The starting design is a 115-residue nanobody that sits against a PhzF family phenazine biosynthesis protein from Bacillales, mainly through CDR2 and the neighbouring framework. All structures and binding effects here are computed predictions, not experimental findings.

Target sequence: MPAYVGQNKWDLLVEVQSEEIVRNLKPDIDSIAQLPVRGVIVTSQSDNSEYDFVSRFFSPAQGLDEDQVTGSAHCCLGPYWKSKLDKSIFIAYQASERGGLLKVEVTENTVKLSGHAVTIFEGT

Starting design: QVQLQESGGGLVQAGGSLRLSCAVSGIDISDADEYWYRQAPGKQRELVAIILPFNFKMYADSAKGRFTISRDNTKNTVYLQMDNLKPEDTAVYYCNAADYAKAYWGQGTQVTVSS

Here is the predicted structure of the unmutated complex.
């Protein structure tokens, strides 16, 4: 996955072993505040056949635009899971109070979320 | 081969503290996910704490505020500091490390908290 690691330079992407971790564990927000990042995207493959992967976003920052965060997170998550699962179309679950299921389609240069396209920046 | 060895368990009175250690060989813990699990008799193994790359930490509700996970990369060792222990914390504690393809488990260390 190193070819697209720079696609979301604001956030760190971390894969964990299970969906339970993503949904249920509580972050130490102070540990994130020590990093030179906006936040951390935590993700796992789903244990549920209804969707392919789950994610949560954690940040010490307040007032972030949730739609922008969803977009930028999935520009990172899409290509990551494409390389891991050998597919380009996903049902993703964003495990937040306002989150839910969304369709993610990954092409060479774009990520589409629930029918809306978001352009991936060219990797460095 | 990857090996994990827990230590630091024992008997402690409620309200007391213990520090568990997990010495890891065969992988570099600075770039890996390191986990502490526990299992009480007759119960399922449950996740207690995680330390992730760049020292990002997560805790189960039962542990947050009382337990602190940490690591020393120079000793390749992961720690779990357990404060304000309660009888319900009695369990065998396991450390777990995951590389790209496989998870590795220690043998466990017994923690017994008396009332």
């Amino acid at each position: 996955m190193p070819a697209y690691v720079g696609q979301n330079k604001w956030d760190l992407l971390v894969e964990v072993q299970s969906e339970e971790i993503v949904r249920n564990l509580k972050p130490d927000i102070d540990s994130i505040a020590q990093l030179p990042v906006r936040g951390v995207i935590v993700t796992s493959q789903s244990d549920n056949s209804e969707y392919d992967f789950v994610s949560r976003f954690f940040s010490p920052a307040q007032g972030l635009d949730e739609d922008q965060v969803t977009g930028s997170a999935h520009c990172c998550l899409g290509p990551y899971w494409k390389s891991k699962l050998d597919k380009s179309i996903f049902i993703a679950y964003q495990a937040s109070e306002r989150g839910g299921l969304l369709k993610v389609e990954v092409t060479e240069n774009t990520v589409k979320l629930s029918g809306h396209a978001v352009t991936i920046f060219e990797g460095t | 081969q990857v090996q994990l060895q827990e230590s630091g368990g024992g008997l402690v009175q409620a309200g007391g503290s213990l520090r568990l250690s997990c010495a890891v060989s065969g992988i570099d813990i600075s770039d890996a996910d390191e986990y502490w699990y526990r299992q009480a008799p007759g119960k399922q193994r449950e996740l207690v704490a995680i330390i992730l790359p760049f020292n990002f930490k997560m805790y189960a509700d039962s542990a947050k505020g009382r337990f602190t996970i940490s690591r020393d990369n120079t000793k390749n060792t992961v720690y779990l500091q357990m404060d304000n222990l309660k009888p319900e914390d009695t369990a065998v504690y396991y450390c777990n490390a995951a590389d790209y393809a496989k998870a590795y488990w220690g043998q466990g260390t017994q923690v017994t908290v008396s009332s």

Numbering runs sequentially along each chain, not by an antibody scheme. The binder's Leu47, Ile50, Leu52, Phe54, Phe56 and Met58 cover a hydrophobic target surface that includes Leu12, Val14, Val16, Ile21, Leu25, Ile32 and Val40. Alongside, the backbones of binder Lys57 and Tyr59 hydrogen-bond to those of target Asp28 and Lys26, while binder Tyr35, Tyr37 and Asn96 hydrogen-bond to target Gln17.

Trial 1 mutates the binder with L52Y and F56N. Leu52 rests on target Val14 and Val16, and Phe56 on target Pro27, Ile32, Val40 and Val42. Predicted binding after these mutations is far weaker than at the start. The variant cannot be placed reliably, plausibly because both changes bring polar groups onto a greasy surface.

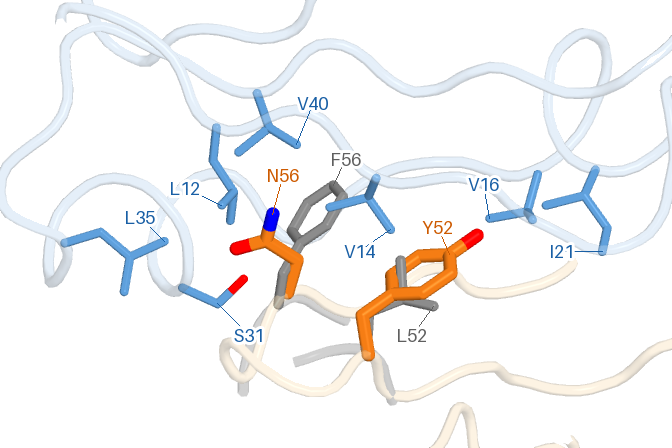
L52Y and F56N overlaid on the earlier pose near target Val14, Val16 and Val40, with old side chains gray, new ones orange and target residues blue. Throughout, dashed lines are the polar contacts of just the one model drawn; the text goes by what most predictions agree on, which may be fewer bonds.

Trial 2 combines Y35T and Y100P. Tyr35 hydrogen-bonds to the backbone of target Gln17 and lies against Gln17 and Ile21; Tyr100 has no stable contact. If both are applied, binding is expected to go up, and this variant becomes the current lead. Thr35 loses the tyrosine's contacts, but Pro100 meets target Met1, binder Leu47 reaches target Glu20, and binder Pro53 and Phe54 reach target Tyr4. The new packing may outweigh the loss.

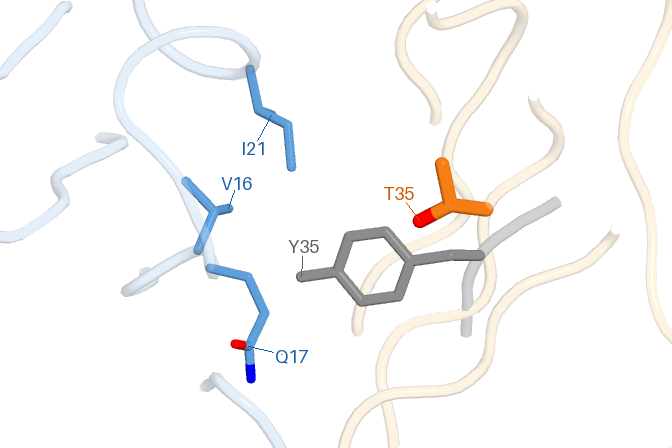
Y35T beside target Val16, Gln17 and Ile21.

Trial 3 makes L52F and P100R. Leu52 now touches target Val16, and Pro100 target Met1. Under these mutations, modelled affinity moves upward, and both are kept. Phe52 spans target Val14 and Val16, while Arg100 only grazes target Pro2. Binder Ile50 loses its packing, and Leu47 leaves target Glu20. A larger nonpolar ring probably covers the valines better, although its effect is not isolated.

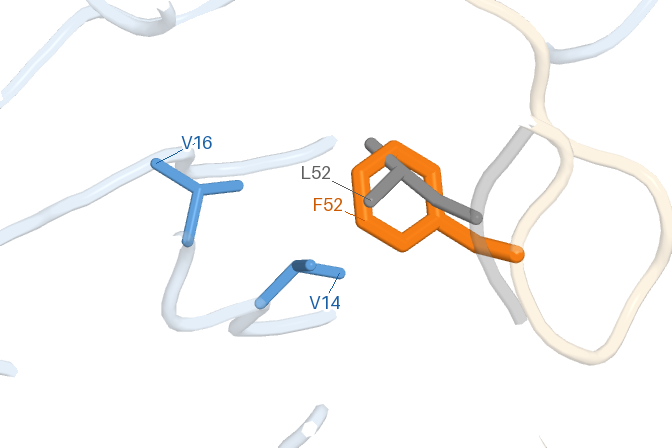
L52F beside target Val14 and Val16.

Trial 4 pairs D33G with Y59L. Asp33 brushes target Pro2 and Ala3, and Tyr59 shares a backbone hydrogen bond with target Lys26. With these in place, the binder is predicted to fall far below the current lead, and no dependable pose emerges. The old contacts do not explain this, since leucine can make the same backbone bond.

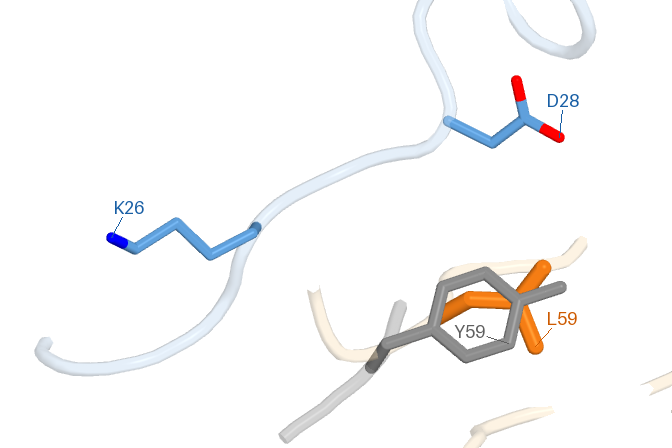
Y59L near target Lys26 and Asp28.

Trial 5 brings F54L, N55Q and Y59M. Phe54 lies on target Val5, Leu12 and Leu35, Asn55 grazes target Ser31, and Tyr59 bonds to target Lys26. The prediction flags a possible large loss of affinity, so the lead stands. Leu54 retains only target Leu12, while Gln55 and Met59 preserve their predecessors' contacts. Binder Met58 trades target Lys26 for Val42. These contacts alone cannot assign the loss to one mutation.

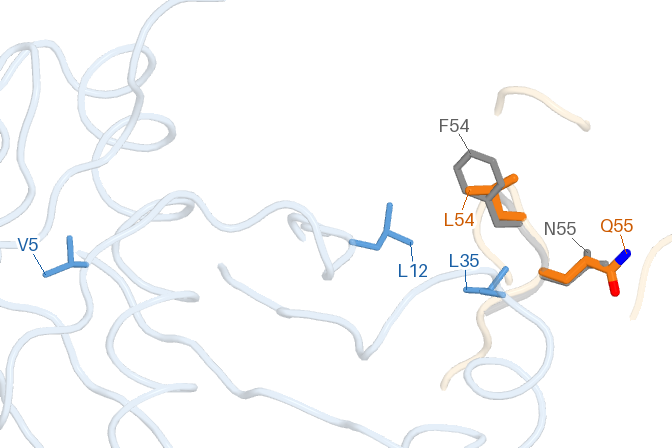
F54L and N55Q with target Val5, Leu12 and Leu35.

Trial 6 tries F54E and Y59H, again replacing the ring on target Val5, Leu12 and Leu35 and the backbone partner of target Lys26. Computed binding afterwards is far weaker than the current lead's, with no trustworthy placement. A carboxylate among hydrophobic residues may be costly, though losing Tyr59 could matter too.

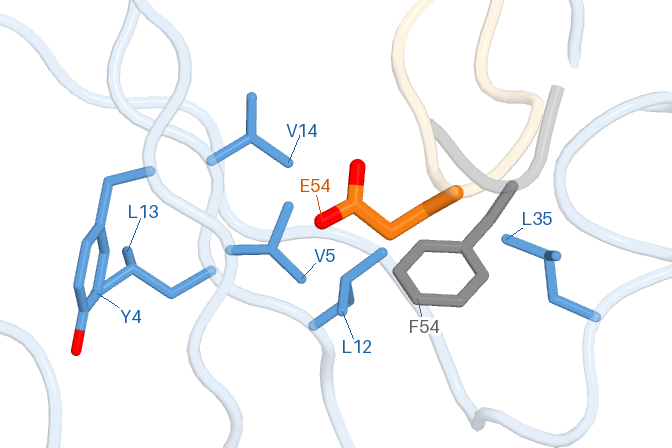
F54E superimposed on the earlier pose near target Val5, Leu12 and Leu35.

Trial 7 joins F54L to A98D. Phe54 has those same hydrophobic partners, and Ala98 lightly touches target Met1 and Pro2. If this pair is applied, binding is predicted to rise, giving a new lead. Leu54 again keeps only target Leu12, and Asp98 has no lasting contact, but binder Lys57 and Tyr59 gain packing against target Ser31 and Asp28, respectively. The benefit may therefore be indirect. Since F54L is tolerated here, suspicion for trial 5 shifts toward N55Q or Y59M.

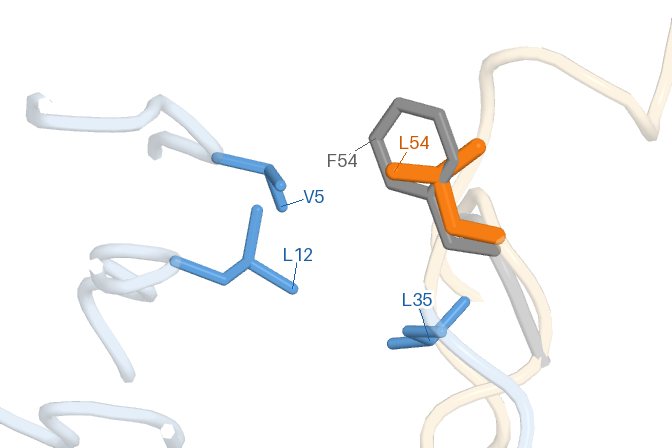
F54L beside target Val5, Leu12 and Leu35.

Trial 8 makes T35Y, P53S and L54R. Neither Thr35 nor Pro53 steadily touches the target, and Leu54 rests on target Leu12. Under these mutations, predicted affinity climbs, and all three carry forward. The pose shifts. Tyr35 regains its original contacts, binder Tyr37 engages target Gln17 and Ile21, and binder Ile50 returns to target Leu25. Arg54 still touches target Leu12, while Ser53 stays free. Binder Phe56 leaves target Pro27 and Val42, and Lys57 loses its packing against target Ser31. Rebuilding the hydrogen bonds around Gln17 plausibly repays those losses.

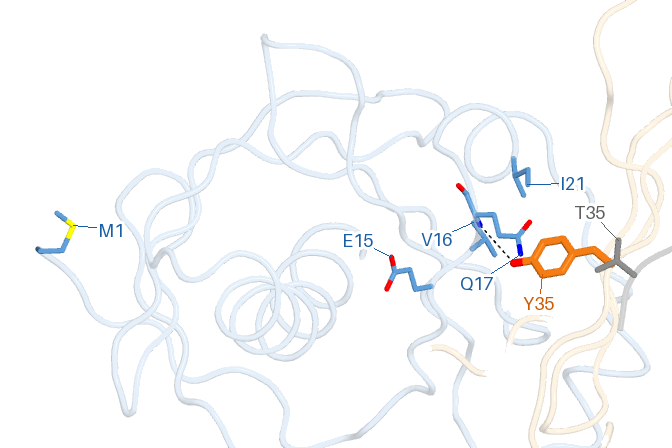
T35Y with target Val16, Gln17 and Ile21.

Trial 9 combines Y35T, I50F and F56H. Tyr35 holds target Gln17 and Ile21, Ile50 meets target Leu25, and Phe56 now nestles among target Leu12, Val14, Ser31, Ile32, Leu35 and Val40. With these in place, the binder greatly underperforms the current lead in prediction, and its position is uncertain. Histidine may be too polar for that pocket, and Phe50 may crowd its neighbours. Y35T was part of a gain earlier, a reminder that outcomes belong to whole combinations.

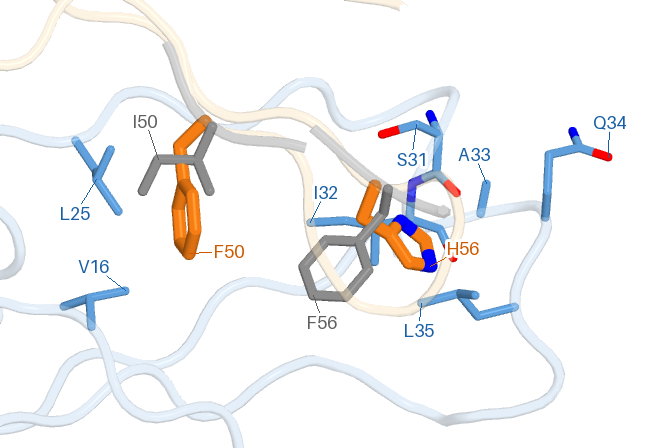
I50F and F56H laid onto the earlier pose near target Leu25, Ile32 and Leu35.

Trial 10 introduces I50R, F52N and N55G. Ile50 contacts target Leu25, Phe52 covers target Val14 and Val16, and Asn55 skims target Ser31. The calculation flags a possible steep drop in affinity against the lead. No credible pose results, probably because charged and polar side chains are poor substitutes for the hydrophobic pair.

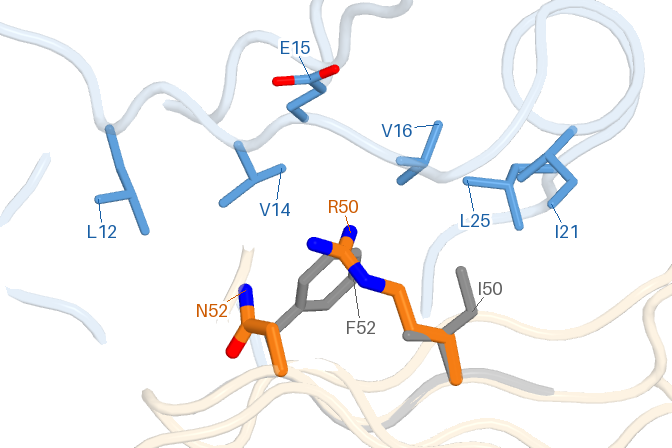
I50R and F52N overlaid on the earlier pose near target Val14, Val16 and Leu25.

Trial 11 makes R54G and D98A. Arg54 lies against target Leu12, and Asp98, in the current lead, hydrogen-bonds to target Gln17. Predicted binding after these mutations is weaker, and neither is kept. Gly54 merely brushes target Leu35, Ala98 grazes target Gln17, and binder Lys64 loses its bond to the backbone of target Pro27. Trimming both side chains likely sacrifices useful packing and hydrogen bonding together.

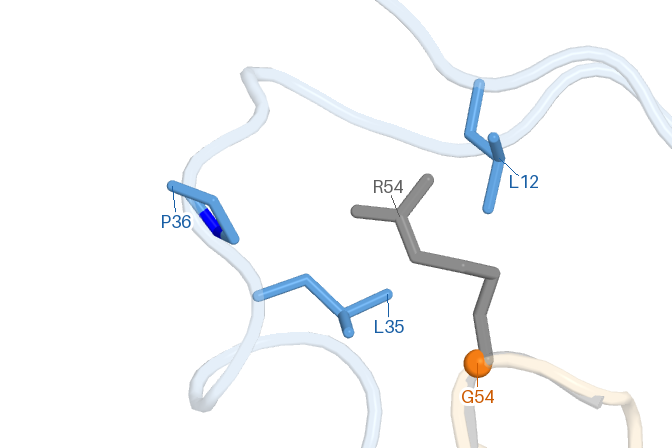
R54G near target Leu12, Leu35 and Pro36.

Trial 12 pairs Y35V with K57R. Tyr35 engages target Gln17 and Ile21, and the Lys57 backbone bonds to target Asp28 and Ser31. If both are applied, binding is expected to fall far below the lead's. Arg57 keeps the backbone bonds and adds packing and a salt bridge with target Asp28. However, Val35 makes no steady contact, and binder Tyr37 and Ile50 lose their hold as well. The salt bridge apparently cannot compensate for the disruption around target Gln17.

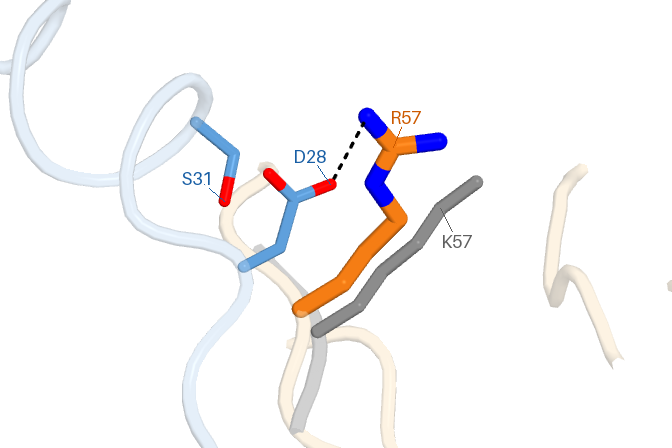
K57R beside target Asp28 and Ser31.

Trial 13 tests N55G and A103I. Asn55 and Ala103 make only glancing contact, with target Ser31 and Gln17 respectively. Under this pair, computed affinity hardly moves, and the lead is unchanged. Ile103 settles against target Gln17, while Gly55 has no stable partner. Either both changes matter little or their effects cancel.

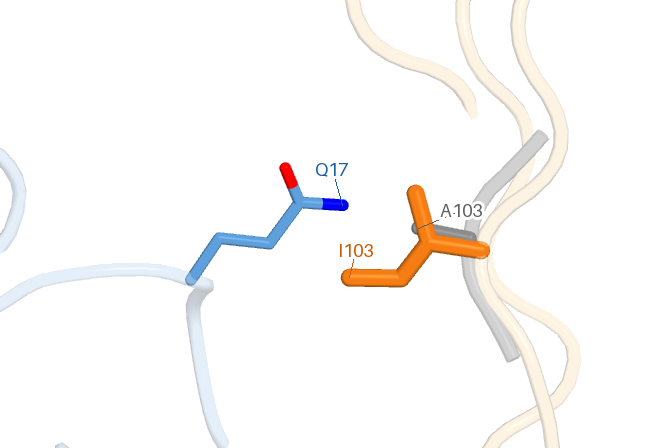
A103I beside target Gln17.

Trial 14 makes Y35Q and K57P. Tyr35 sits on target Gln17 and Ile21, and Lys57 uses its backbone to bond with target Asp28 and Ser31. With these in place, the binder is predicted to trail the current lead badly, without a well-defined pose. Proline lacks an amide hydrogen and constrains the chain, so it may disturb the backbone pairing, while glutamine lacks tyrosine's flat packing surface.

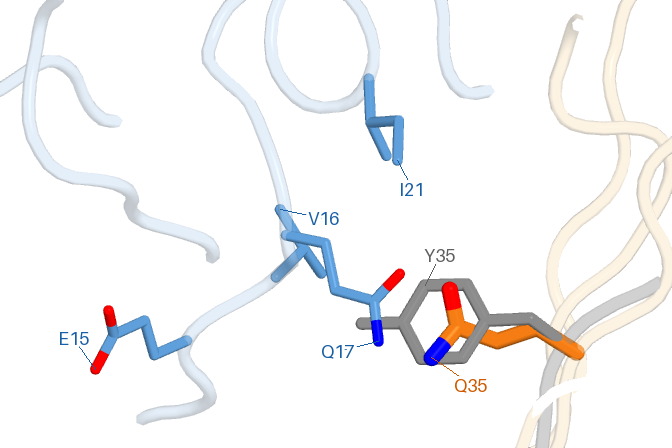
Y35Q superimposed on the earlier pose near target Gln17 and Ile21.

Trial 15 brings F52W and N55R. Phe52 covers target Val14 and Val16, and Asn55 just reaches target Ser31. The prediction flags a possible large affinity loss relative to the lead, and the binding geometry is unresolved. Tryptophan may be too bulky for a site that accepts leucine and phenylalanine, though Arg55 could also contribute.

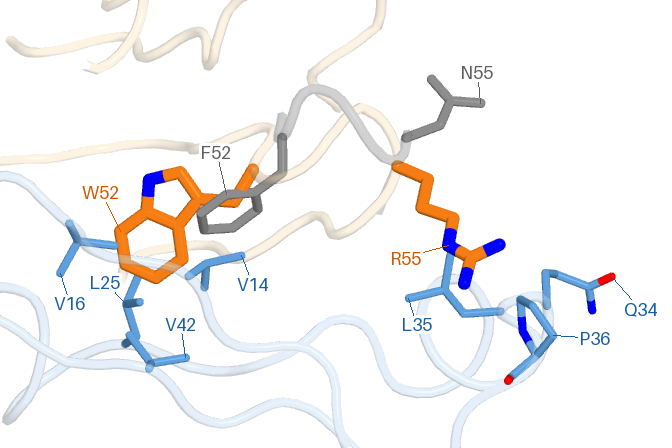
F52W and N55R laid onto the earlier pose near target Val14, Val16 and Leu35.

Trial 16 combines F52H and F56Y. Phe52 rests on target Val14 and Val16, and Phe56 fills the pocket around target Ile32, Leu35 and Val40. Modelled binding after these mutations is far weaker than the lead's, and no reliable placement is found. Both replacements are aromatic but add polar atoms, which suggests that a ring alone is not enough at one or both sites.

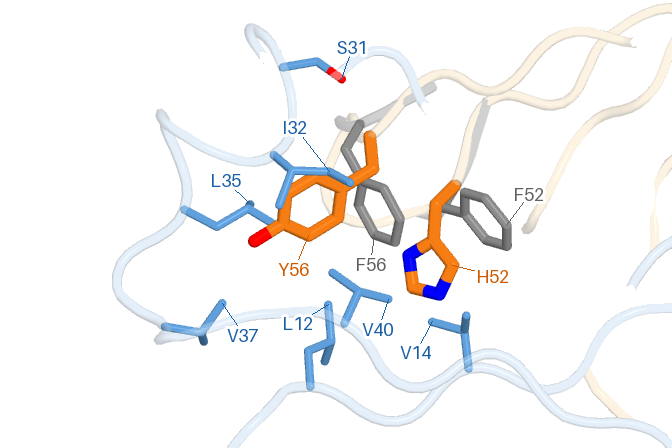
F52H and F56Y overlaid on the earlier pose near target Val14, Ile32, Leu35 and Val40.

The best design overall comes from trial 8. It differs from the start by L52F, P53S, F54R, A98D and Y100R, has a confidently modelled interface, and is predicted to bind far better.

Final design: QVQLQESGGGLVQAGGSLRLSCAVSGIDISDADEYWYRQAPGKQRELVAIIFSRNFKMYADSAKGRFTISRDNTKNTVYLQMDNLKPEDTAVYYCNADDRAKAYWGQGTQVTVSS

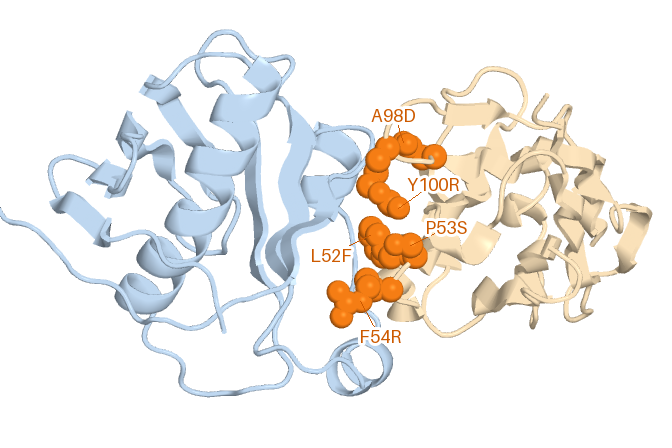
The whole final complex, with the target pale blue, the binder pale orange and side chains that differ from the start as orange spheres.

The predictions favor, first, nonpolar coverage of the target's hydrophobic face: binder Phe52 over target Val14 and Val16, Phe56 in the pocket by target Ile32 and Val40, and Leu47, Ile50 and Met58 around target Leu25. Second, they favor hydrogen-bonding partners for target Gln17, supplied in the final pose by binder Tyr35, Tyr37, Asn96 and Asp98. Third, they favor intact backbone pairing from binder Lys57 and Tyr59 to target Asp28 and Lys26. Binder position 54 is more permissive, with phenylalanine, leucine and arginine all reaching target Leu12.

Because every trial changes several residues, rules for single positions remain inferences. With that caution, the predictions favor a binder that avoids polar or oversized side chains at 50, 52 and 56, glutamate or glycine at 54, and proline at 57. They also favor keeping Tyr35 in this pose, and keeping Tyr59, whose replacement always accompanies a large predicted loss that its backbone contact does not explain.